# Fitting a minibinder to a mixed polar and hydrophobic site

A binder at this site had to cover greasy side chains lying among amides, charges and exposed backbone. Burying hydrocarbon is generally favorable, but any polar group covered along with it loses water and needs a new partner. The target was a pyridoxamine 5'-phosphate oxidase N-terminal domain-containing protein from Methanosarcinaceae, and the binder was a 68-residue miniprotein.

Target sequence: MVKLTAEMKEDIKKVGVLPLATATKSGVPNVVPIAILEIDDSDEKDDYINIMNNFFLKTMNNIKENPLVALYFWTPETVGCNQIKGEVVEITAKGSVYEDFAARVRPEKPDLPLKEVLRVKVTEVFDCQLGKEAGKKKL

Starting binder: SDELTDAQREFLKKAVKEAAKKNPQLRFFAQMAINTDDEENFLMFLLVIEVKSGAGDFDLEKLLKKFS

Backbone model:
């Protein structure tokens, strides 16, 4: 079970646009920028990152055959530098996971396609900041 | 289909350039969108631009509807 720290959550807000890495089953990587995501920290044991599928193409094809993903967040203004390893555990266009997220997006972007939500369970966090902890697993 | 035509792509690039003239903070993301040949990254950087712009300054969905 992995819970993001308050510092990590604040850093995600500061970054605003996070690279999302996916891969085919055979390991061919793809990276896209993500600007519409939210952290779901309501579960006591695990944190989730919900990502809205607006325009995924290769990214969605990769996730369908390989649920493992990574997110990276750092700017000069973040407190830390972190790589999140995750697993897509749910893809849904219905139910509370989808409807609650869509309800937060739709007022600001009423015509944007909201195809489905990818629910990413946070599985590991690695330190990518310079120093003696570089490359070490934080969580 | 889901693939953008050349005309749609050029129209969207022009709209991105206009948004970047009005808001220099969008310049980096605009350059990323204009210079990529990858359709997924093009659309995702357009989305970044929409999210980073003020309400009504860049509306990707309305721009896409112009061709529908």

Nothing was tested at the bench, so all structures and binding effects here are computed predictions. Each trial mutated the incumbent, meaning the best design up to that point, and was compared with it.

## 1. Leu47Lys

Leu47Lys, in the binder's third helix, was predicted to bind far worse. The leucine had rested against the target's Ile36, Asn54, Phe55 and Leu112, whereas the lysine variant could not be placed reliably. A long side chain ending in a positive charge probably found no suitable partner among those neighbors. Leu47 stayed.

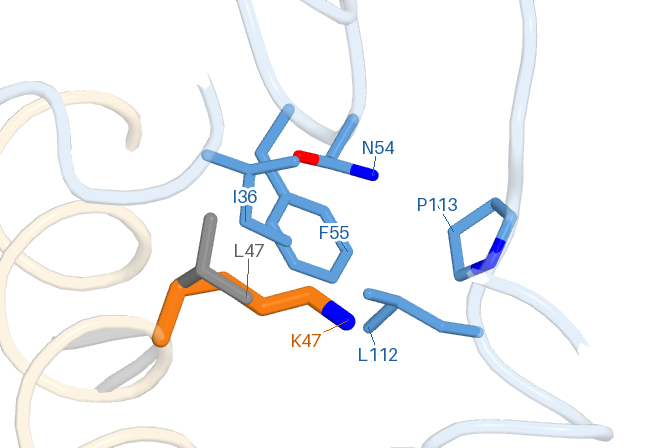
Leu47Lys laid onto the earlier design's pose near Ile36, Asn54, Phe55 and Leu112, with the old side chain gray, the new one orange and target residues blue. Each close-up shows one of several predicted models, with close polar atoms joined by dashes; only those that persist from model to model count as bonds in the text.

## 2. Glu40Asp

Shortening the binder's Glu40 to aspartate made predicted binding much worse. From the third helix, the glutamate had hydrogen-bonded to the target's Asn30 and Thr59 and to the backbone of Leu57, Lys58 and Thr59, while also touching Val32 and Phe56.

The variant gave no dependable complex and was dropped. Since aspartate keeps the charge but is one methylene shorter, the likely problem was reach.

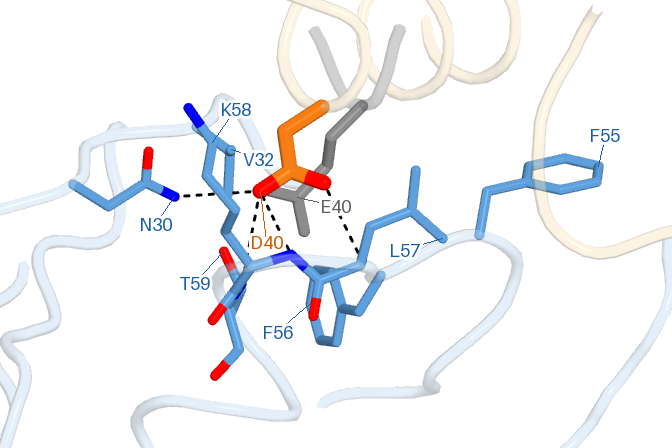
Glu40Asp beside the target's Asn30, Val32 and the stretch from Phe55 to Thr59.

## 3. Val51Phe

With Val51Phe, also in the third helix, the binder was predicted to bind worse. Valine had fitted against the target's Ala35 and Ile36. Phenylalanine kept Ile36 and reached Lys109 but lost Ala35, suggesting that the ring was too large to settle where the compact valine sat. Val51 was retained.

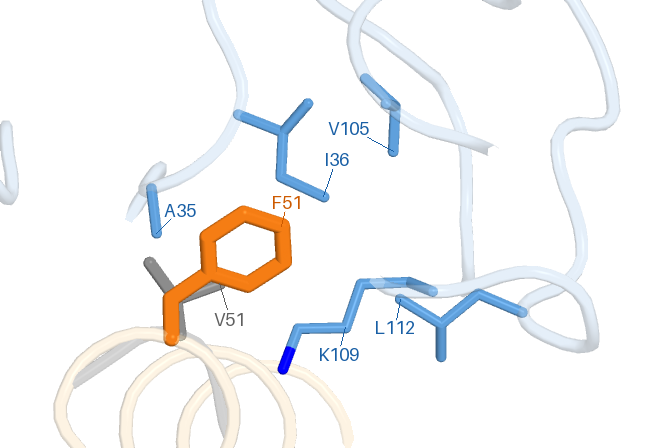
Val51Phe with the target's Ala35, Ile36, Val105, Lys109 and Leu112.

## 4. Glu40Lys, Glu50Pro and Lys62Met

Together, Glu40Lys, Glu50Pro and Lys62Met were predicted to bind far worse, and the binder's position became uncertain. Lysine at 40 could not accept the hydrogen bonds that glutamate had. The binder's Glu50 had made a backbone hydrogen bond to the target's Lys109, and proline could have distorted that part of the third helix. Lys62, in the fourth helix, had no persistent target contact then. The blame could not be apportioned, and all three were discarded.

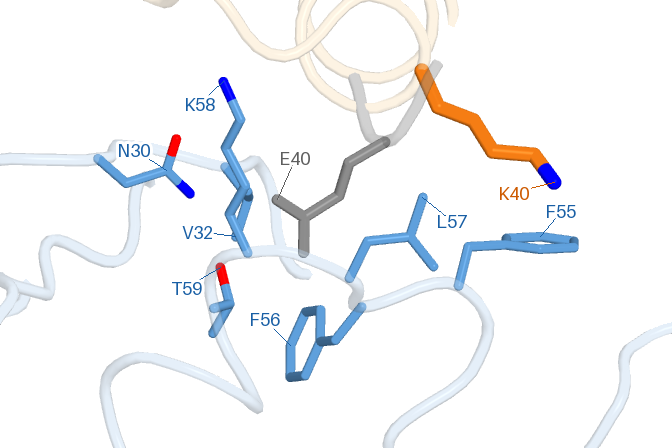
Glu40Lys near the target's Asn30, Val32, Leu57, Lys58 and Thr59.

## 5. Glu40Tyr, Glu50Gln and Lys52Glu

The combination of Glu40Tyr, Glu50Gln and Lys52Glu also had much worse predicted binding, with no trustworthy placement. Glutamine could in principle preserve the backbone bond at 50, and the binder's Lys52 had only grazed the target's Val15, Gly16 and Val17. The main suspect was therefore the bulky tyrosine replacing a well-connected carboxylate, although this trial did not isolate it. The incumbent stood.

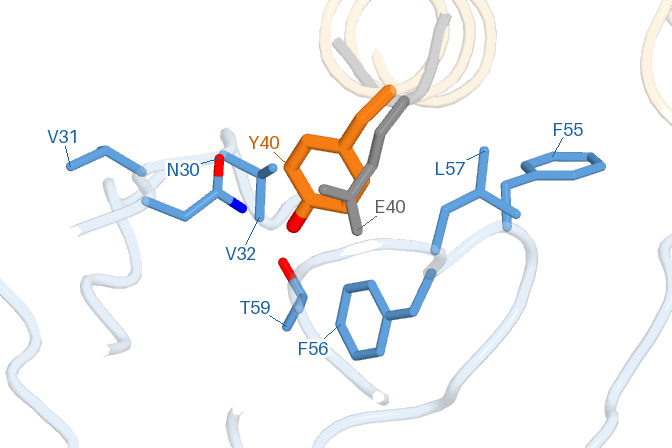
Glu40Tyr laid onto the earlier design's pose near the target's Asn30, Val32, Phe56, Leu57 and Thr59.

## 6. Phe29Tyr, Asn41Asp and Lys65Ile

A variant carrying Phe29Tyr, Asn41Asp and Lys65Ile was predicted to bind worse and was not kept. Either ring at binder position 29 just brushed the target's Val17, and neither residue at 65 held a contact.

The clearest change was at 41, where asparagine had hydrogen-bonded to the backbone of the target's Val31 and leaned on Val32. Aspartate hardly reached either. Losing the amide as a donor was a plausible cause, though the other mutations may have contributed.

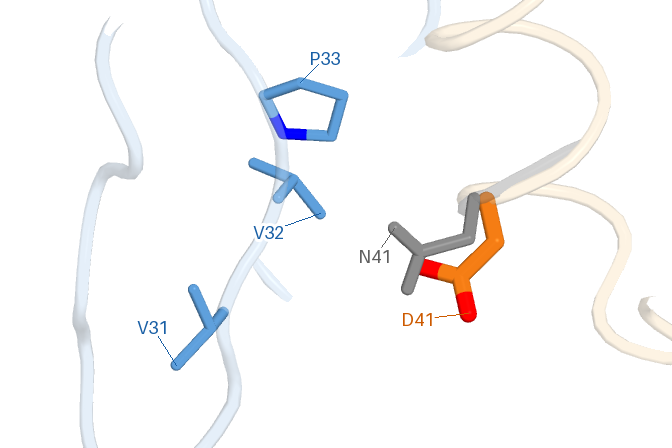
Asn41Asp next to the target's Val31, Val32 and Pro33.

## 7. Leu60Ile

Leu60Ile, in the binder's fourth helix, was predicted to bind better and became the incumbent. Both side chains lay against the target's Phe55, so the contacts did not explain the gain. Moving the branch closer to the backbone may have improved the fit against the ring or within the binder itself.

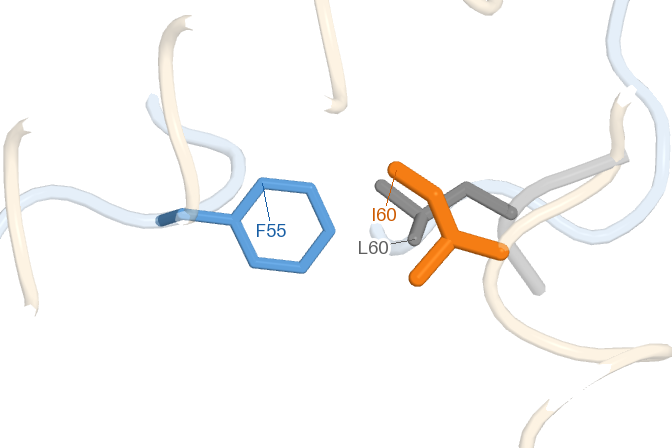
Leu60Ile beside the target's Phe55.

## 8. Glu40Met

Predicted binding was far worse for Glu40Met, which could not be docked with confidence. Methionine has ample length and flexibility, but its sulfur is a poor substitute for a carboxylate when facing the target's Asn30, Thr59 and nearby backbone. Read with the aspartate trial, this suggested that both reach and hydrogen bonding mattered. Glu40 remained.

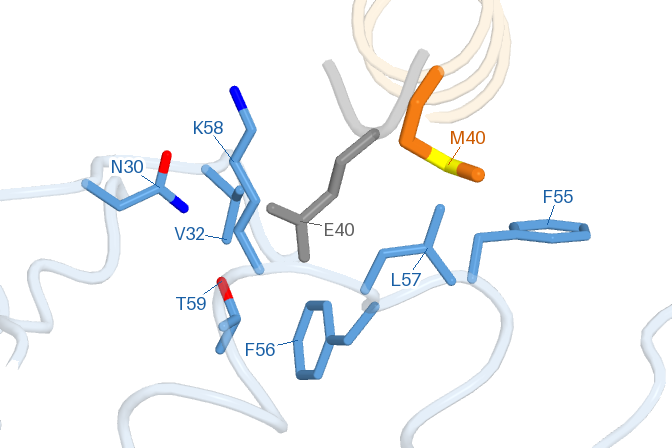
Glu40Met among the target's Asn30, Val32, Phe56, Leu57 and Thr59.

## 9. Lys52His

Lys52His was predicted to bind about as well as the incumbent. At this third-helix position, lysine had skimmed the target's Val17, and histidine skimmed Gly16 and Val17. Elsewhere, the binder's Lys62 gained a close contact with the target's Asp111. Position 52 seemed too peripheral for this swap to matter, and lysine stayed.

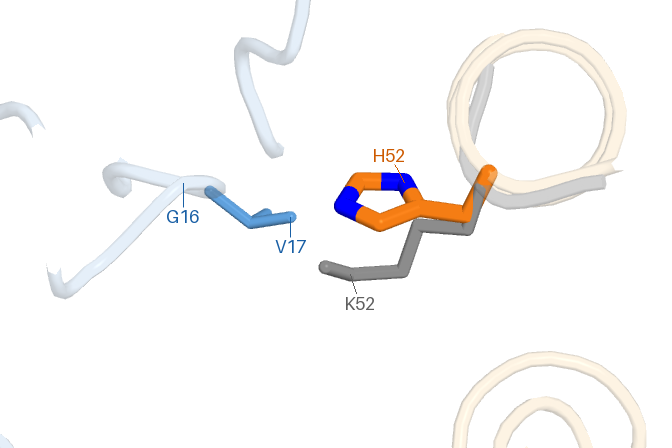
Lys52His near the target's Gly16 and Val17.

## 10. Lys62Glu

Reversing a charge with Lys62Glu left predicted binding essentially unchanged. In the incumbent, the binder's Lys62 formed a salt bridge with the target's Asp111, while glutamate made no lasting contact. The ion pair apparently contributed little, as is common when water competes for both charges. The mutation was not adopted.

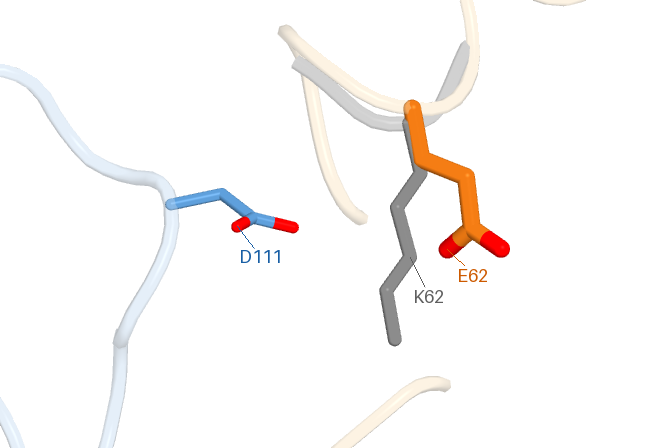
Lys62Glu with the target's Asp111.

## 11. Glu50Thr

Glu50Thr was predicted to bind neither better nor worse, so glutamate stayed. Threonine kept the backbone hydrogen bond and close contact with the target's Lys109 but lost Leu112. Meanwhile, the binder's Lys62 gained contact with the target's Asp111, and its Lys65 formed a salt bridge there. A bond made through backbone can survive a side-chain change, which may explain the tolerance.

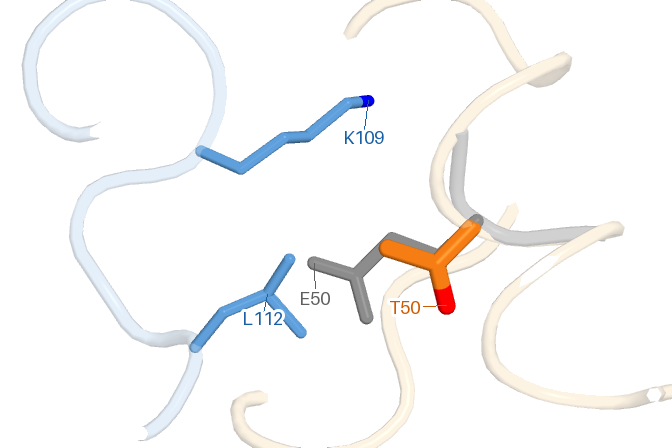
Glu50Thr alongside the target's Lys109 and Leu112.

## 12. Glu40Leu

The Glu40Leu variant was predicted to bind much worse and yielded no credible bound arrangement. Leucine might have suited the target's Val32 and Phe56, but it could replace none of the side-chain hydrogen bonds to Asn30, Thr59 or the adjoining backbone. As with methionine, covering those polar groups without pairing them was probably costly. It was rejected.

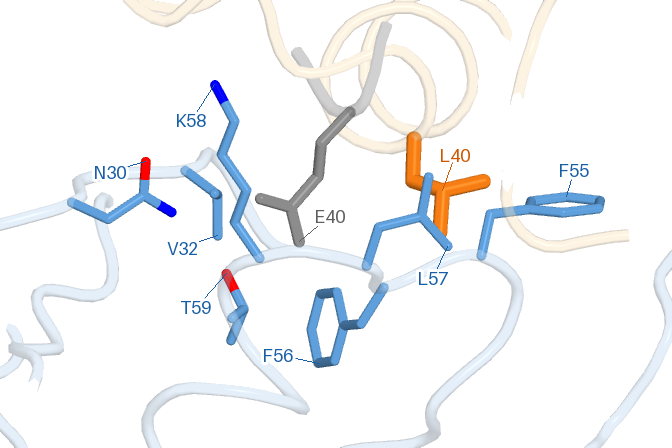
Glu40Leu by the target's Asn30, Val32, Phe56, Leu57 and Thr59.

## 13. Leu47Ile

For Leu47Ile, predicted binding was about the same. In this incumbent, leucine touched the target's Asn54, Phe55 and Leu112. Isoleucine kept the first two and exchanged Leu112 for Ile36 and Pro113. Elsewhere, the binder's Asp2 gained a salt bridge to the target's Lys115, and the binder's Met44 lost contact with the target's Val32. The trade appeared even, and leucine was retained.

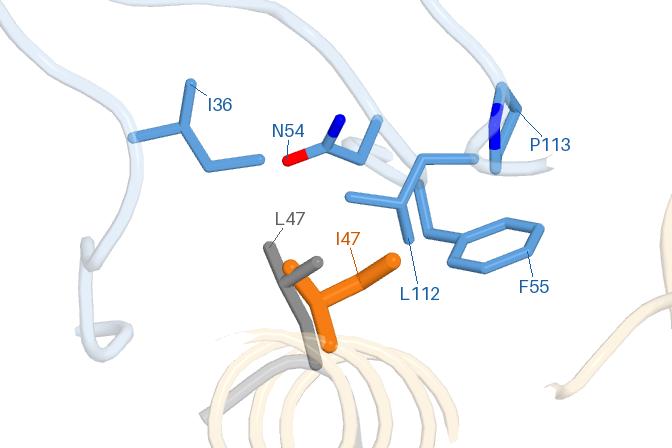
Leu47Ile amid the target's Ile36, Asn54, Phe55, Leu112 and Pro113.

## 14. Leu47Glu

Leu47Glu was predicted to bind better and took over as the incumbent. Like leucine, glutamate lay against the target's Asn54 and Phe55. It gave up Leu112, picked up Ile36 and added a hydrogen bond to Asn54.

The likely advantage was that its methylenes still covered hydrophobic surface while its carboxylate paired with the asparagine. Leucine and isoleucine could not make that bond, and lysine, longer and unable to accept one at its charged tip, had presumably been a poor match.

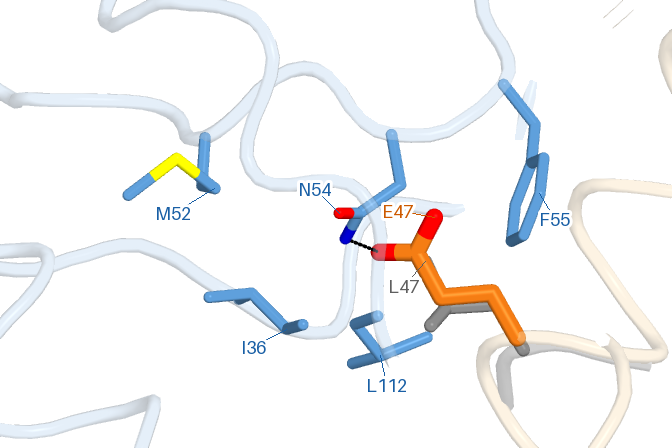
Leu47Glu with the target's Ile36, Met52, Asn54, Phe55 and Leu112.

## 15. Glu47Phe

Replacing the new glutamate through Glu47Phe gave far worse predicted binding. The ring touched the target's Asn54, Phe55 and Leu112, but the hydrogen bond and the Ile36 contact disappeared. Leucine had managed with the same partners and no such bond, so the ring's bulk may have added to the penalty. Glu47 was kept.

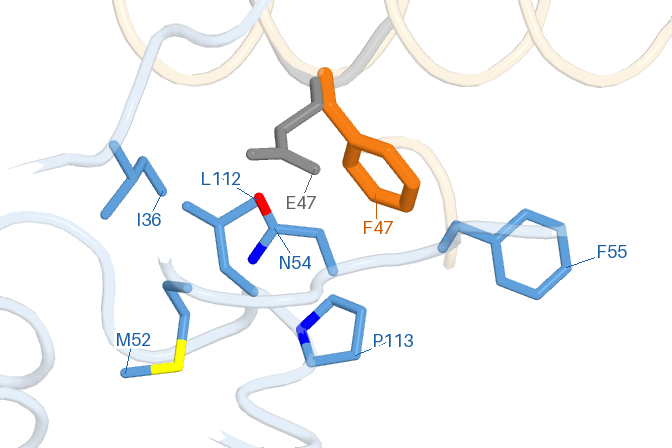
Glu47Phe near the target's Ile36, Asn54, Phe55, Leu112 and Pro113.

## 16. Lys62Arg

Lys62Arg made no appreciable difference to predicted binding. Arginine formed a salt bridge with the target's Asp111, just as lysine had. Alongside the earlier glutamate result, this suggested that binder position 62 was fairly indifferent to charge. Lysine carried on.

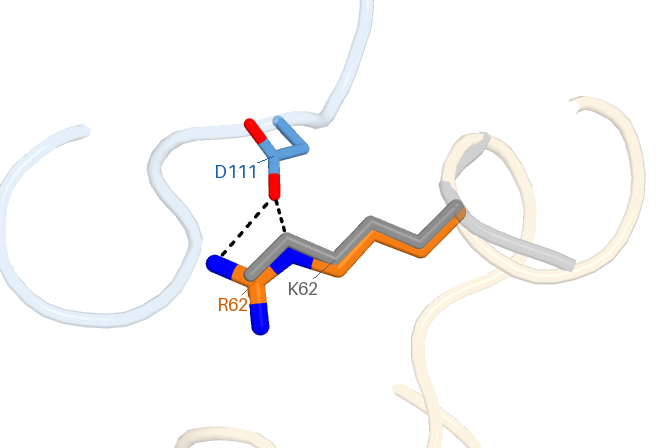
Lys62Arg beside the target's Asp111.

## 17. Ala7Glu, Lys17Arg and Glu61Met

With Ala7Glu, Lys17Arg and Glu61Met, the binder was predicted to bind better, and all three were carried forward. Positions 7 and 17, in its first helix, had no steady contact with the target before or after.

In the fourth helix, Glu61 had touched only the target's Asp111, whereas methionine also reached Phe55 and Pro113. Replacing an acid beside another acid with a flexible hydrophobe was a plausible source of the gain, but no variant separated it from the other two mutations.

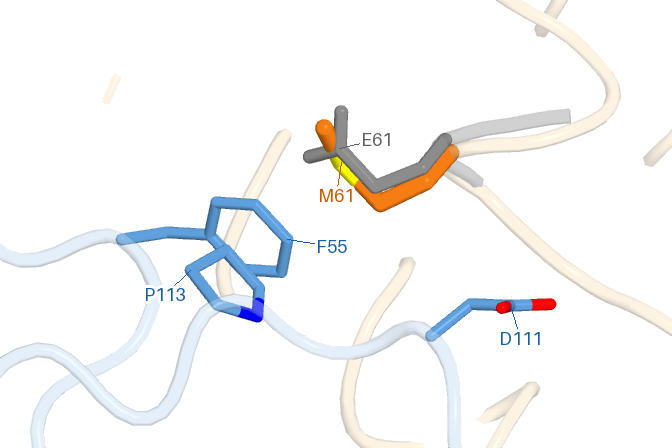
Glu61Met with the target's Phe55, Asp111 and Pro113.

## The final design and what the site favored

The best design came from trial 17 and was predicted to bind far better than the start, with a confidently modelled interface. It carried Ala7Glu, Lys17Arg, Leu47Glu, Leu60Ile and Glu61Met.

Final binder: SDELTDEQREFLKKAVREAAKKNPQLRFFAQMAINTDDEENFLMFLEVIEVKSGAGDFDIMKLLKKFS

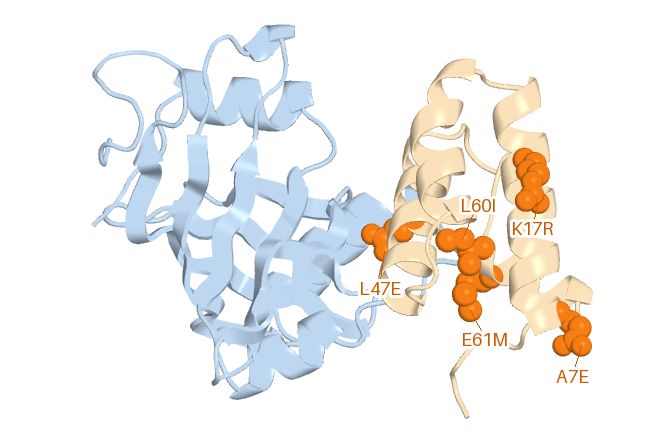
The whole final complex, with the target pale blue, the binder pale orange and side chains that differ from the start as orange spheres.

The predictions favored two glutamates on the binder's third helix. Glu40 paired with the target's Asn30, Thr59 and neighboring backbone, and every variant replacing it fared far worse. Glu47 combined hydrophobic contact with a hydrogen bond to the target's Asn54. Leucine and isoleucine were workable there, but lysine and phenylalanine were poor choices.

Around these, the models favored hydrophobic cover for the target's Phe55, supplied by the binder's Leu43, Met44, Ile60 and Met61. The binder's Met44, Phe45 and Val48 also covered the target's Pro33. Of these positions, only 60 was tested alone, and isoleucine beat leucine. At binder position 51, compact valine was preferred to an aromatic ring, and Asn41 looked worth preserving for its bond to the target's Val31 backbone, on less direct evidence.

Binder positions 50, 52 and 62 tolerated the single mutations tried, and the salt bridge from 62 to the target's Asp111 appeared dispensable. Overall, the predictions favored hydrogen-bond acceptors long enough to reach the target's polar groups, surrounded by snug hydrophobic contacts, and disfavored shortening, stripping out or reversing the charge of those acceptors.